Design review of a minibinder against a ribonuclease P protein

The target is the protein component of ribonuclease P from Candidatus Cloacimonadota, possibly a single domain of it. Its binding site is a strongly basic surface of helices and loops, approached here by a helical minibinder of 74 residues.

Target sequence: MIRWITSHREYVEFSKCRRSVKSKHFKALLLPDAQAPAVGITISKKVANAVGRNLLKRRMKAWLRASAAFLPNQLKMNIIARTGAADLNWQQLSDELEGLVKCIKQQEL

Starting binder sequence: NQLIKFIKEDARYFFEEKREDFIEVLENQRAKLKKDGSEAGIEEARQTIMQFLIDYLSDLEDIIDDKVQELANQ

This is the structural model for those sequences.
């Protein structure tokens, strides 16, 4: 079960964040959290128009829900889309998010 | 109290962002309809606008679920 980060205040907490993992099209900011898995999604207007941002967010949520057991414990993350993310097809998006989460879990060691 | 203040603040940010996005969607559909005002073009524009509203409601549900849980925990 994923806790979606929805509050403005909780998103602002990530502005102080020093831990991150990057892929070609995403950056995950990481903070401690007792109620993991907790996930926020940030897609700026520079990445896509509103239709494109909604589609990307919908696909990211679908992948994250399906992968909830794979997500790291005791962390919350803000996954920030970078230029080009809205152009990925489903397989490309899925592969990149999986790689991102694998990198996050490797850092915990 | 502080919880109600935070709920109001989150609602303001959410609805303002969605208002701006909705205006953008409508402007983009107007431009597309200038180029293709056929029945198929009109239906495509209608479906695009409807999908925006569906996505808006989905995002709103996440906020409602979170805020209802916070209220229940007080």
């Amino acid at each position: 079960m994923i806790r979606w980060i929805t509050s403005h205040r909780e998103y602002v907490e990530f502005s102080k964040c020093r831990r991150s993992v990057k892929s070609k099209h995403f950056k995950a900011l990481l903070l401690p959290d007792a109620q993991a898995p907790a996930v926020g999604i940030t897609i700026s207007k520079k990445v896509a128009n509103a239709v494109g941002r909604n589609l990307l967010k919908r696909r990211m949520k679908a992948w994250l829900r399906a992968s909830a057991a794979f997500l790291p414990n005791q962390l919350k993350m803000n996954i920030i889309a970078r230029t080009g993310a809205a152009d990925l097809n489903w397989q490309q998006l899925s592969d990149e998010l999986e790689g991102l989460v694998k990198c996050i879990k490797q850092q915990e060691l | 109290n502080q919880l109600i203040k935070f709920i109001k603040e989150d609602a303001r940010y959410f609805f303002e962002e969605k208002r701006e996005d909705f205006i953008e969607v409508l402007e983009n559909q107007r431009a597309k309809l200038k180029k293709d005002g056929s029945e198929a073009g009109i239906e495509e524009a209608r479906q695009t606008i409807m999908q925006f509203l569906i996505d808006y409601l989905s995002d709103l549900e996440d906020i409602i679920d979170d805020k209802v849980q916070e209220l229940a925990n007080q």

On the target, H8, R9, K45, A50, V51, R53, N54, K57, R58, K61 and R65 lie in helices, while W4, T6, S7 and N49 lie in loops. All structures and all effects on binding are computed, not measured. Each variant mutates the parent sequence, meaning the best binder so far.

The first variant is Q51E+D59Q, both in binder helix 2. Q51 only grazes target R58, while D59 forms salt bridges with target K57 and K61. With these mutations, predicted binding weakens sharply. No reliable bound structure emerges. Removing the charge between two lysines is a plausible cause, though its effect cannot be separated from that of Q51E.

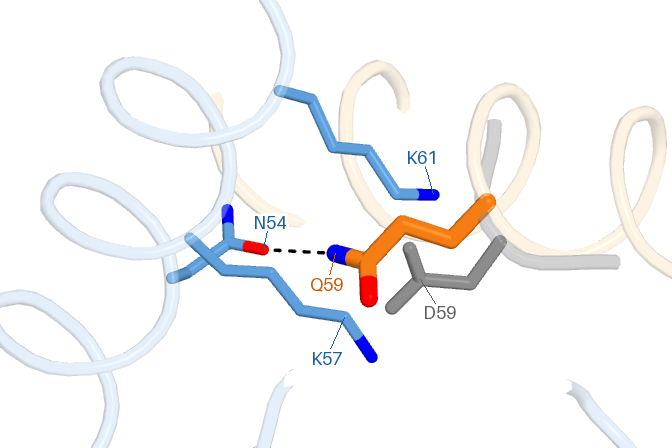
D59Q is shown with target N54, K57 and K61, with the old side chain gray, the new one orange and target residues blue. In every panel, a dashed line is a polar contact in that particular model; a bond that most other predictions lack is treated as absent in the text.

F6L+D59S changes the helix 1 phenylalanine that rests against target R9, along with the same lysine-bridging aspartate. As a result, computed affinity decreases greatly. L6 still meets R9, and binder E24 gains a salt bridge with target R53, but S59 only brushes target K57. A short, neutral serine probably cannot replace the attraction that aspartate has for the two lysines.

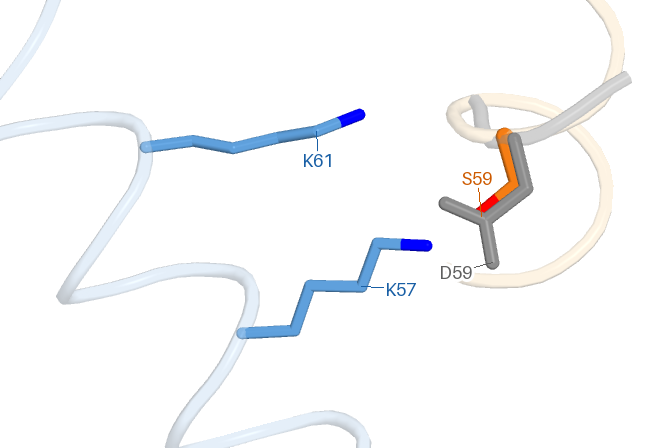
D59S is shown with target K57 and K61.

In D10E+I63P, the original D10 in helix 1 sits against target S7 and hydrogen bonds to the backbone of target H8, and I63 in helix 2 contacts target T6. Introducing the pair is predicted to lower binding substantially, and the binder cannot be placed with confidence. Proline may distort helix 2, and the longer glutamate may fit the backbone hydrogen bond poorly.

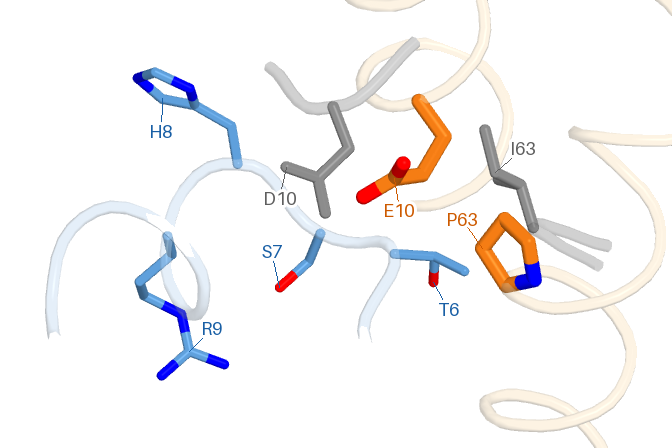
D10E and I63P are shown with target T6, S7, H8 and R9.

Y13E+D21V+E24V alters helix 1. Y13 lies against target H8, D21 contacts target A50 and pairs with R53, and E24 touches target N49 and A50, hydrogen bonding to the latter's backbone. With these mutations, modelled binding weakens severely, leaving no dependable pose. Valine can supply neither the salt bridge nor the hydrogen bond, which may explain the loss, although Y13E could also contribute.

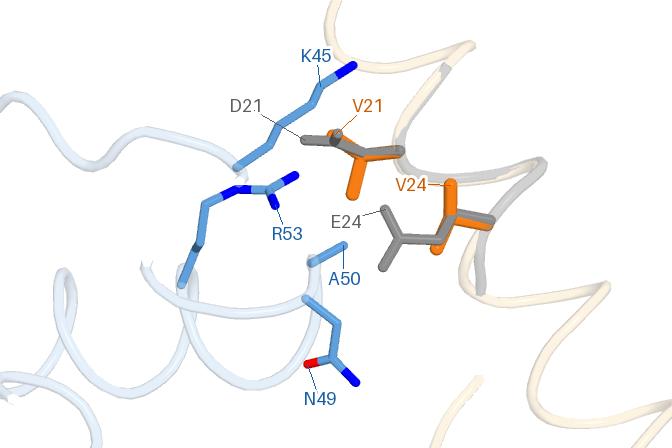
D21V and E24V are overlaid on the earlier design's pose, beside target K45, N49, A50 and R53.

F6D+D66S, again made on the starting binder, replaces the ring against target R9 and a helix 2 aspartate that hydrogen bonds to target T6. As a result, predicted affinity increases, and this variant becomes the parent sequence. D6 forms a salt bridge with R9, S66 keeps the hydrogen bond while fitting against T6, and binder Q51 settles onto target R58. An acid plausibly suits the arginine better than a ring does, but either mutation could account for the gain.

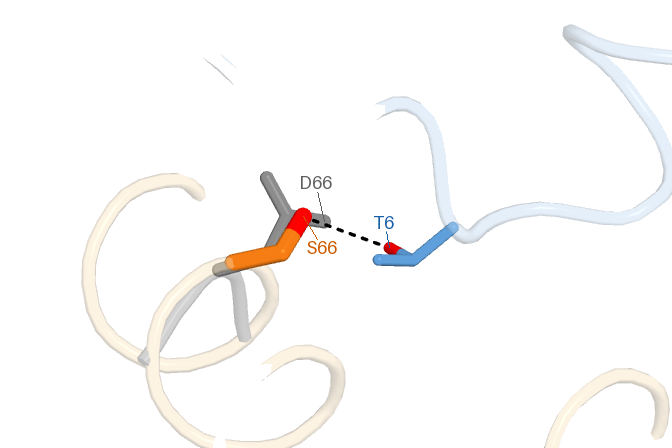
D66S is shown with target T6.

F52D+D59G changes two helix 2 residues, F52 at the edge of target N54 and D59 between target K57 and K61. Introducing them is expected to lower binding greatly, and no convincing complex is found. Glycine removes the salt bridges and may loosen the helix, while losing F52 may disturb the binder's own packing. Three different replacements of D59 have now fared badly, which suggests that its charge matters, though each came with another mutation.

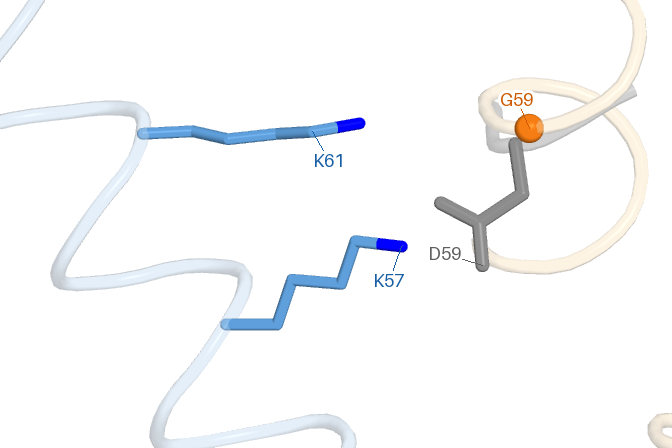
D59G is shown with target K57 and K61.

Next is Y13L+E44K+D62E. Y13 contacts target H8, E44 in helix 2 has no lasting target contact, and D62, further along that helix, lies against target W4 and pairs with K61. With these mutations, predicted binding improves, and all three enter the parent sequence. E62 keeps both partners and adds a salt bridge with target R65, probably because glutamate reaches further. L13 still meets H8, K44 makes no steady contact, and binder S66 loses its packing against target T6. The added bridge is an attractive explanation, but it is not tested alone.

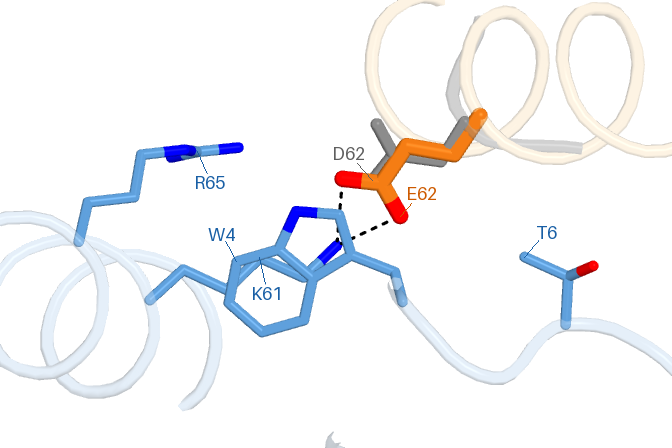
D62E is shown with target W4, T6, K61 and R65.

Q51M+D55N changes the helix 2 residues facing target R58. Q51 leans on that arginine, while D55 forms a salt bridge with it and touches target N54. As a result of the pair, computed affinity decreases steeply. N55 stays against N54 and R58 without the bridge, and M51 has no stable partner. Binder K18 also ceases to sit near the like charge of target K57, but any relief seems outweighed by the weaker hold on R58.

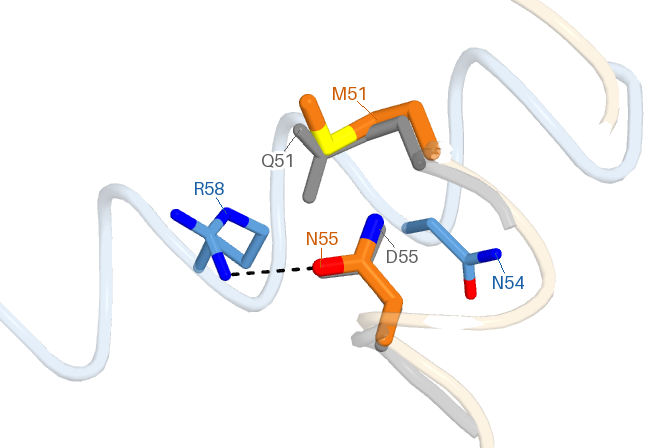
D55N and Q51M are shown with target N54 and R58.

Q51N+E62Q shortens the side chain against target R58 and neutralizes the glutamate that touches target W4 and bridges K61 and R65. Introducing both is predicted to lower binding. N51 loses steady contact with the target. Q62 lies against target W4 and T6 and hydrogen bonds to K61, but both salt bridges are gone. An amide seems a poor substitute for the acid here, though the lost R58 contact may share responsibility.

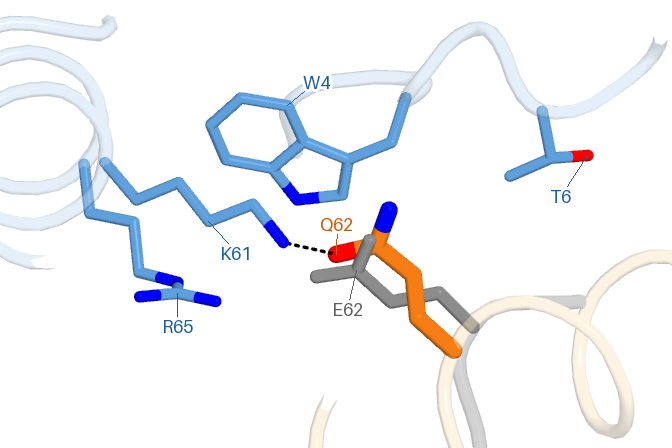
E62Q is shown with target W4, T6, K61 and R65.

In N28L+I63F, the original N28 in helix 1 only skims target N49, and I63 rests on target T6. With these mutations, modelled binding improves, and the variant becomes the parent sequence. L28 packs against N49, and F63 keeps the T6 contact. Nearby, binder V25 now meets target A50 and V51, and binder E24 gains a salt bridge with target R53. Leucine may help seat helix 1 on this uncharged patch, although F63 may supply part of the benefit.

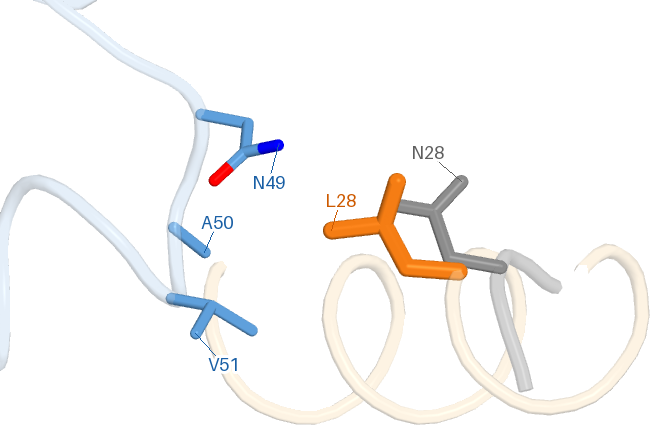
N28L is shown with target N49, A50 and V51.

E24N+L28K+F63M replaces E24, which engages target N49, A50 and R53, along with L28 on target N49 and F63 on target T6. As a result, predicted affinity decreases. N24 makes no lasting contact, and K28 and M63 only graze their partners. Binder V25 also loses target A50 and V51, and binder T48 loses V51. The patch appears to loosen as a whole, perhaps because an acid is removed and a lysine added beside a basic surface.

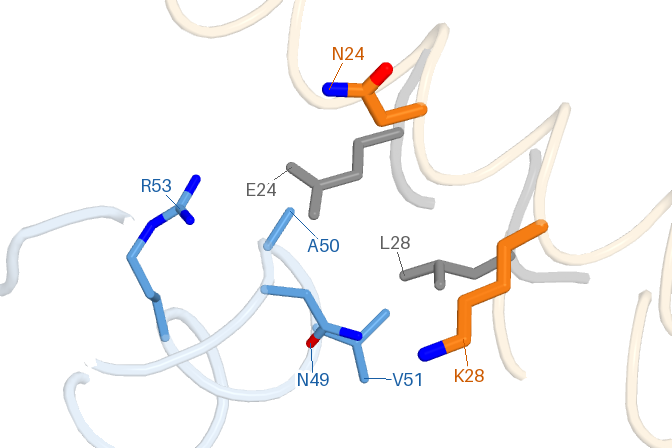
E24N and L28K are shown with target N49, A50, V51 and R53.

L13H+L28Q+E43A changes the leucines against target H8 and N49, plus a helix 2 glutamate with no regular target contact. Introducing them is expected to lower binding. H13 still meets H8, and A43 has no steady partner, but Q28 only brushes target N49 and V51. Binder V25 loses target A50, and binder D55 loses a hydrogen bond to target N54. Binder D10 trades its bond to the H8 backbone for bonds to target S7 and the backbone of R9, against which binder D6 now packs. Polarity at position 28 may again be unfavorable, but so many shifts leave the cause uncertain.

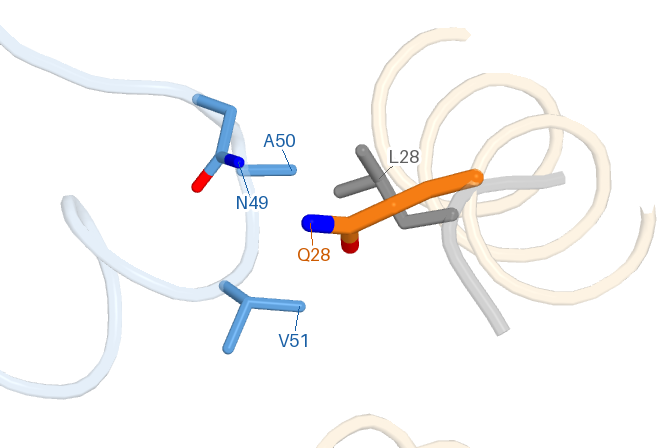
L28Q is shown with target N49, A50 and V51.

E24R+D55L changes the acid that engages target N49, A50 and R53 and the one that bonds to target N54 and R58. With these mutations, predicted binding weakens drastically, and no trustworthy pose remains. The likely reason is electrostatic, since arginine would bring positive charge toward R53 and leucine offers R58 no countercharge.

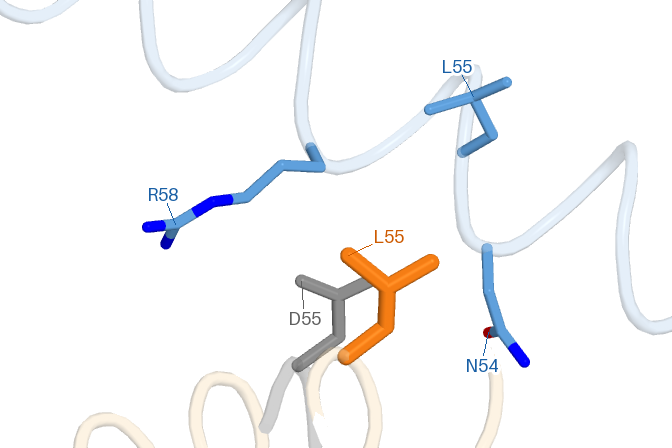
Binder mutation D55L is shown with target N54, L55 and R58.

E20T+L28I removes a helix 1 salt bridge to target K45 and swaps the leucine on target N49 for its isomer. Computed affinity holds at about the same level, and the parent sequence is retained. T20 scarcely reaches K45, while I28 contacts both N49 and target V51. Either the K45 bridge contributes little, or the added packing offsets its loss.

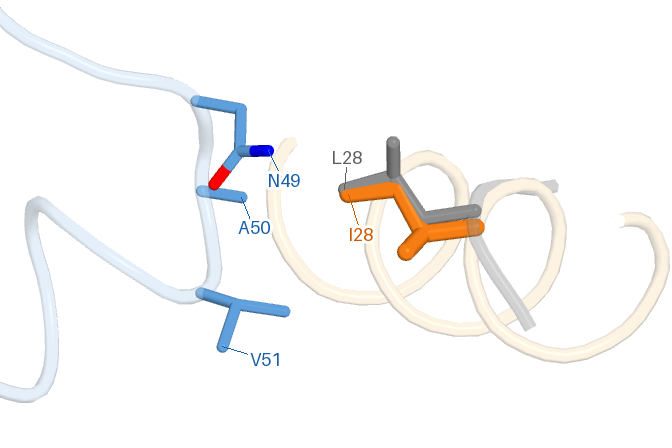
L28I is shown with target N49, A50 and V51.

V25N+D55Y replaces the valine on target A50 and V51 and the aspartate bonded to target N54 and R58. Introducing the pair is predicted to lower binding. N25 makes only glancing contact, and Y55 lies against N54 and R58 without the hydrogen bond or salt bridge. Packing is also lost between binder Q51 and R58, and between binder E62 and target K61. Both mutations look mismatched, one putting an amide on nonpolar side chains and the other leaving an arginine without its acid.

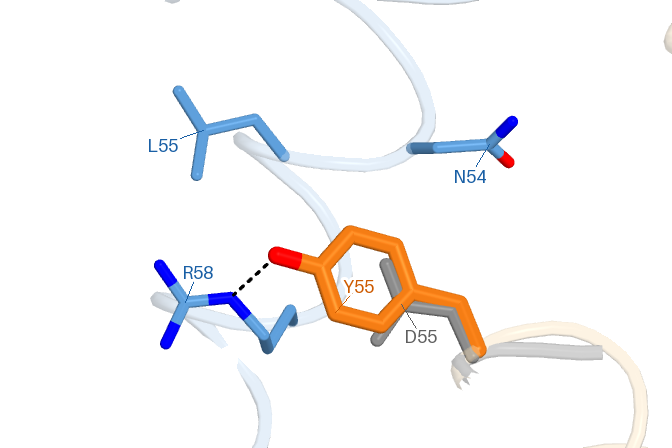
Binder mutation D55Y is shown with target N54, L55 and R58.

L13Q+D55N changes the leucine against target H8 and the same aspartate at target N54 and R58. With these mutations, modelled binding weakens. Q13 still touches H8, and N55 packs against and hydrogen bonds to both N54 and R58, but the salt bridge is absent and binder Q51 no longer rests on R58. L13Q may contribute, yet every variant that neutralizes position 55 does worse, suggesting that hydrogen bonds do not replace its charge.

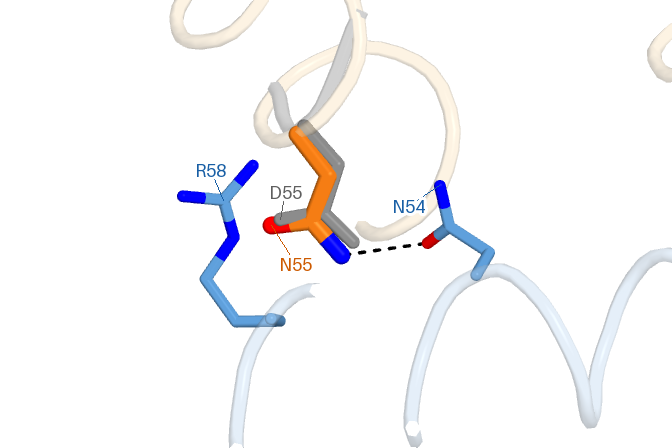
D55N is shown with target N54 and R58.

The best design overall carries F6D+Y13L+N28L+E44K+D62E+I63F+D66S. It is predicted to bind far better than the starting binder, and its interface is modelled with confidence.

Final binder sequence: NQLIKDIKEDARLFFEEKREDFIEVLELQRAKLKKDGSEAGIEKARQTIMQFLIDYLSDLEEFIDSKVQELANQ

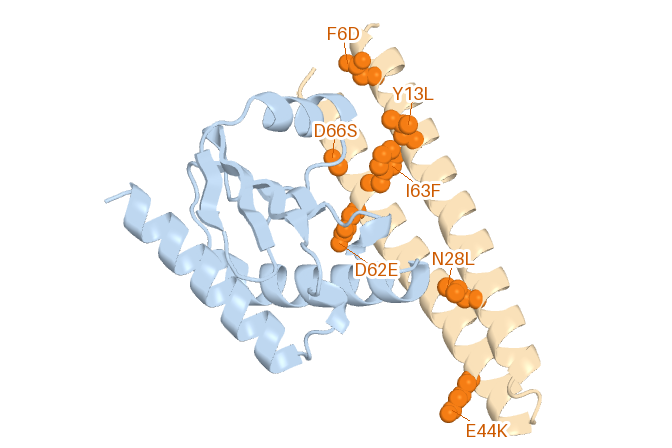
The final complex is shown with the target pale blue, the binder pale orange and side chains that differ from the start as orange spheres.

The predictions favor a binder that places acids against the target's basic side chains. The strongest cases are binder D55 against target R58 and binder D59 against target K57 and K61, followed by binder E62, which reaches target K61 and R65. On helix 1, the favored design pairs D6 with target R9 and both D21 and E24 with target R53, while binder D10 and E24 hydrogen bond to the target backbone. Binder E20 appears more replaceable, at least alongside L28I.

Among these charges, the predictions favor nonpolar packing, with valine at binder position 25 and leucine or isoleucine at 28 over target N49, A50 and V51. Binder L13 covers target H8, and binder F63 sits on target T6 beside the small, hydrogen-bonding S66 of the binder. The predictions argue against neutralizing the central acids, reversing the charge at position 24, making positions 25 or 28 polar, and putting proline or glycine into the contact face of helix 2. Because every variant combines mutations, each preference at a single position remains an inference.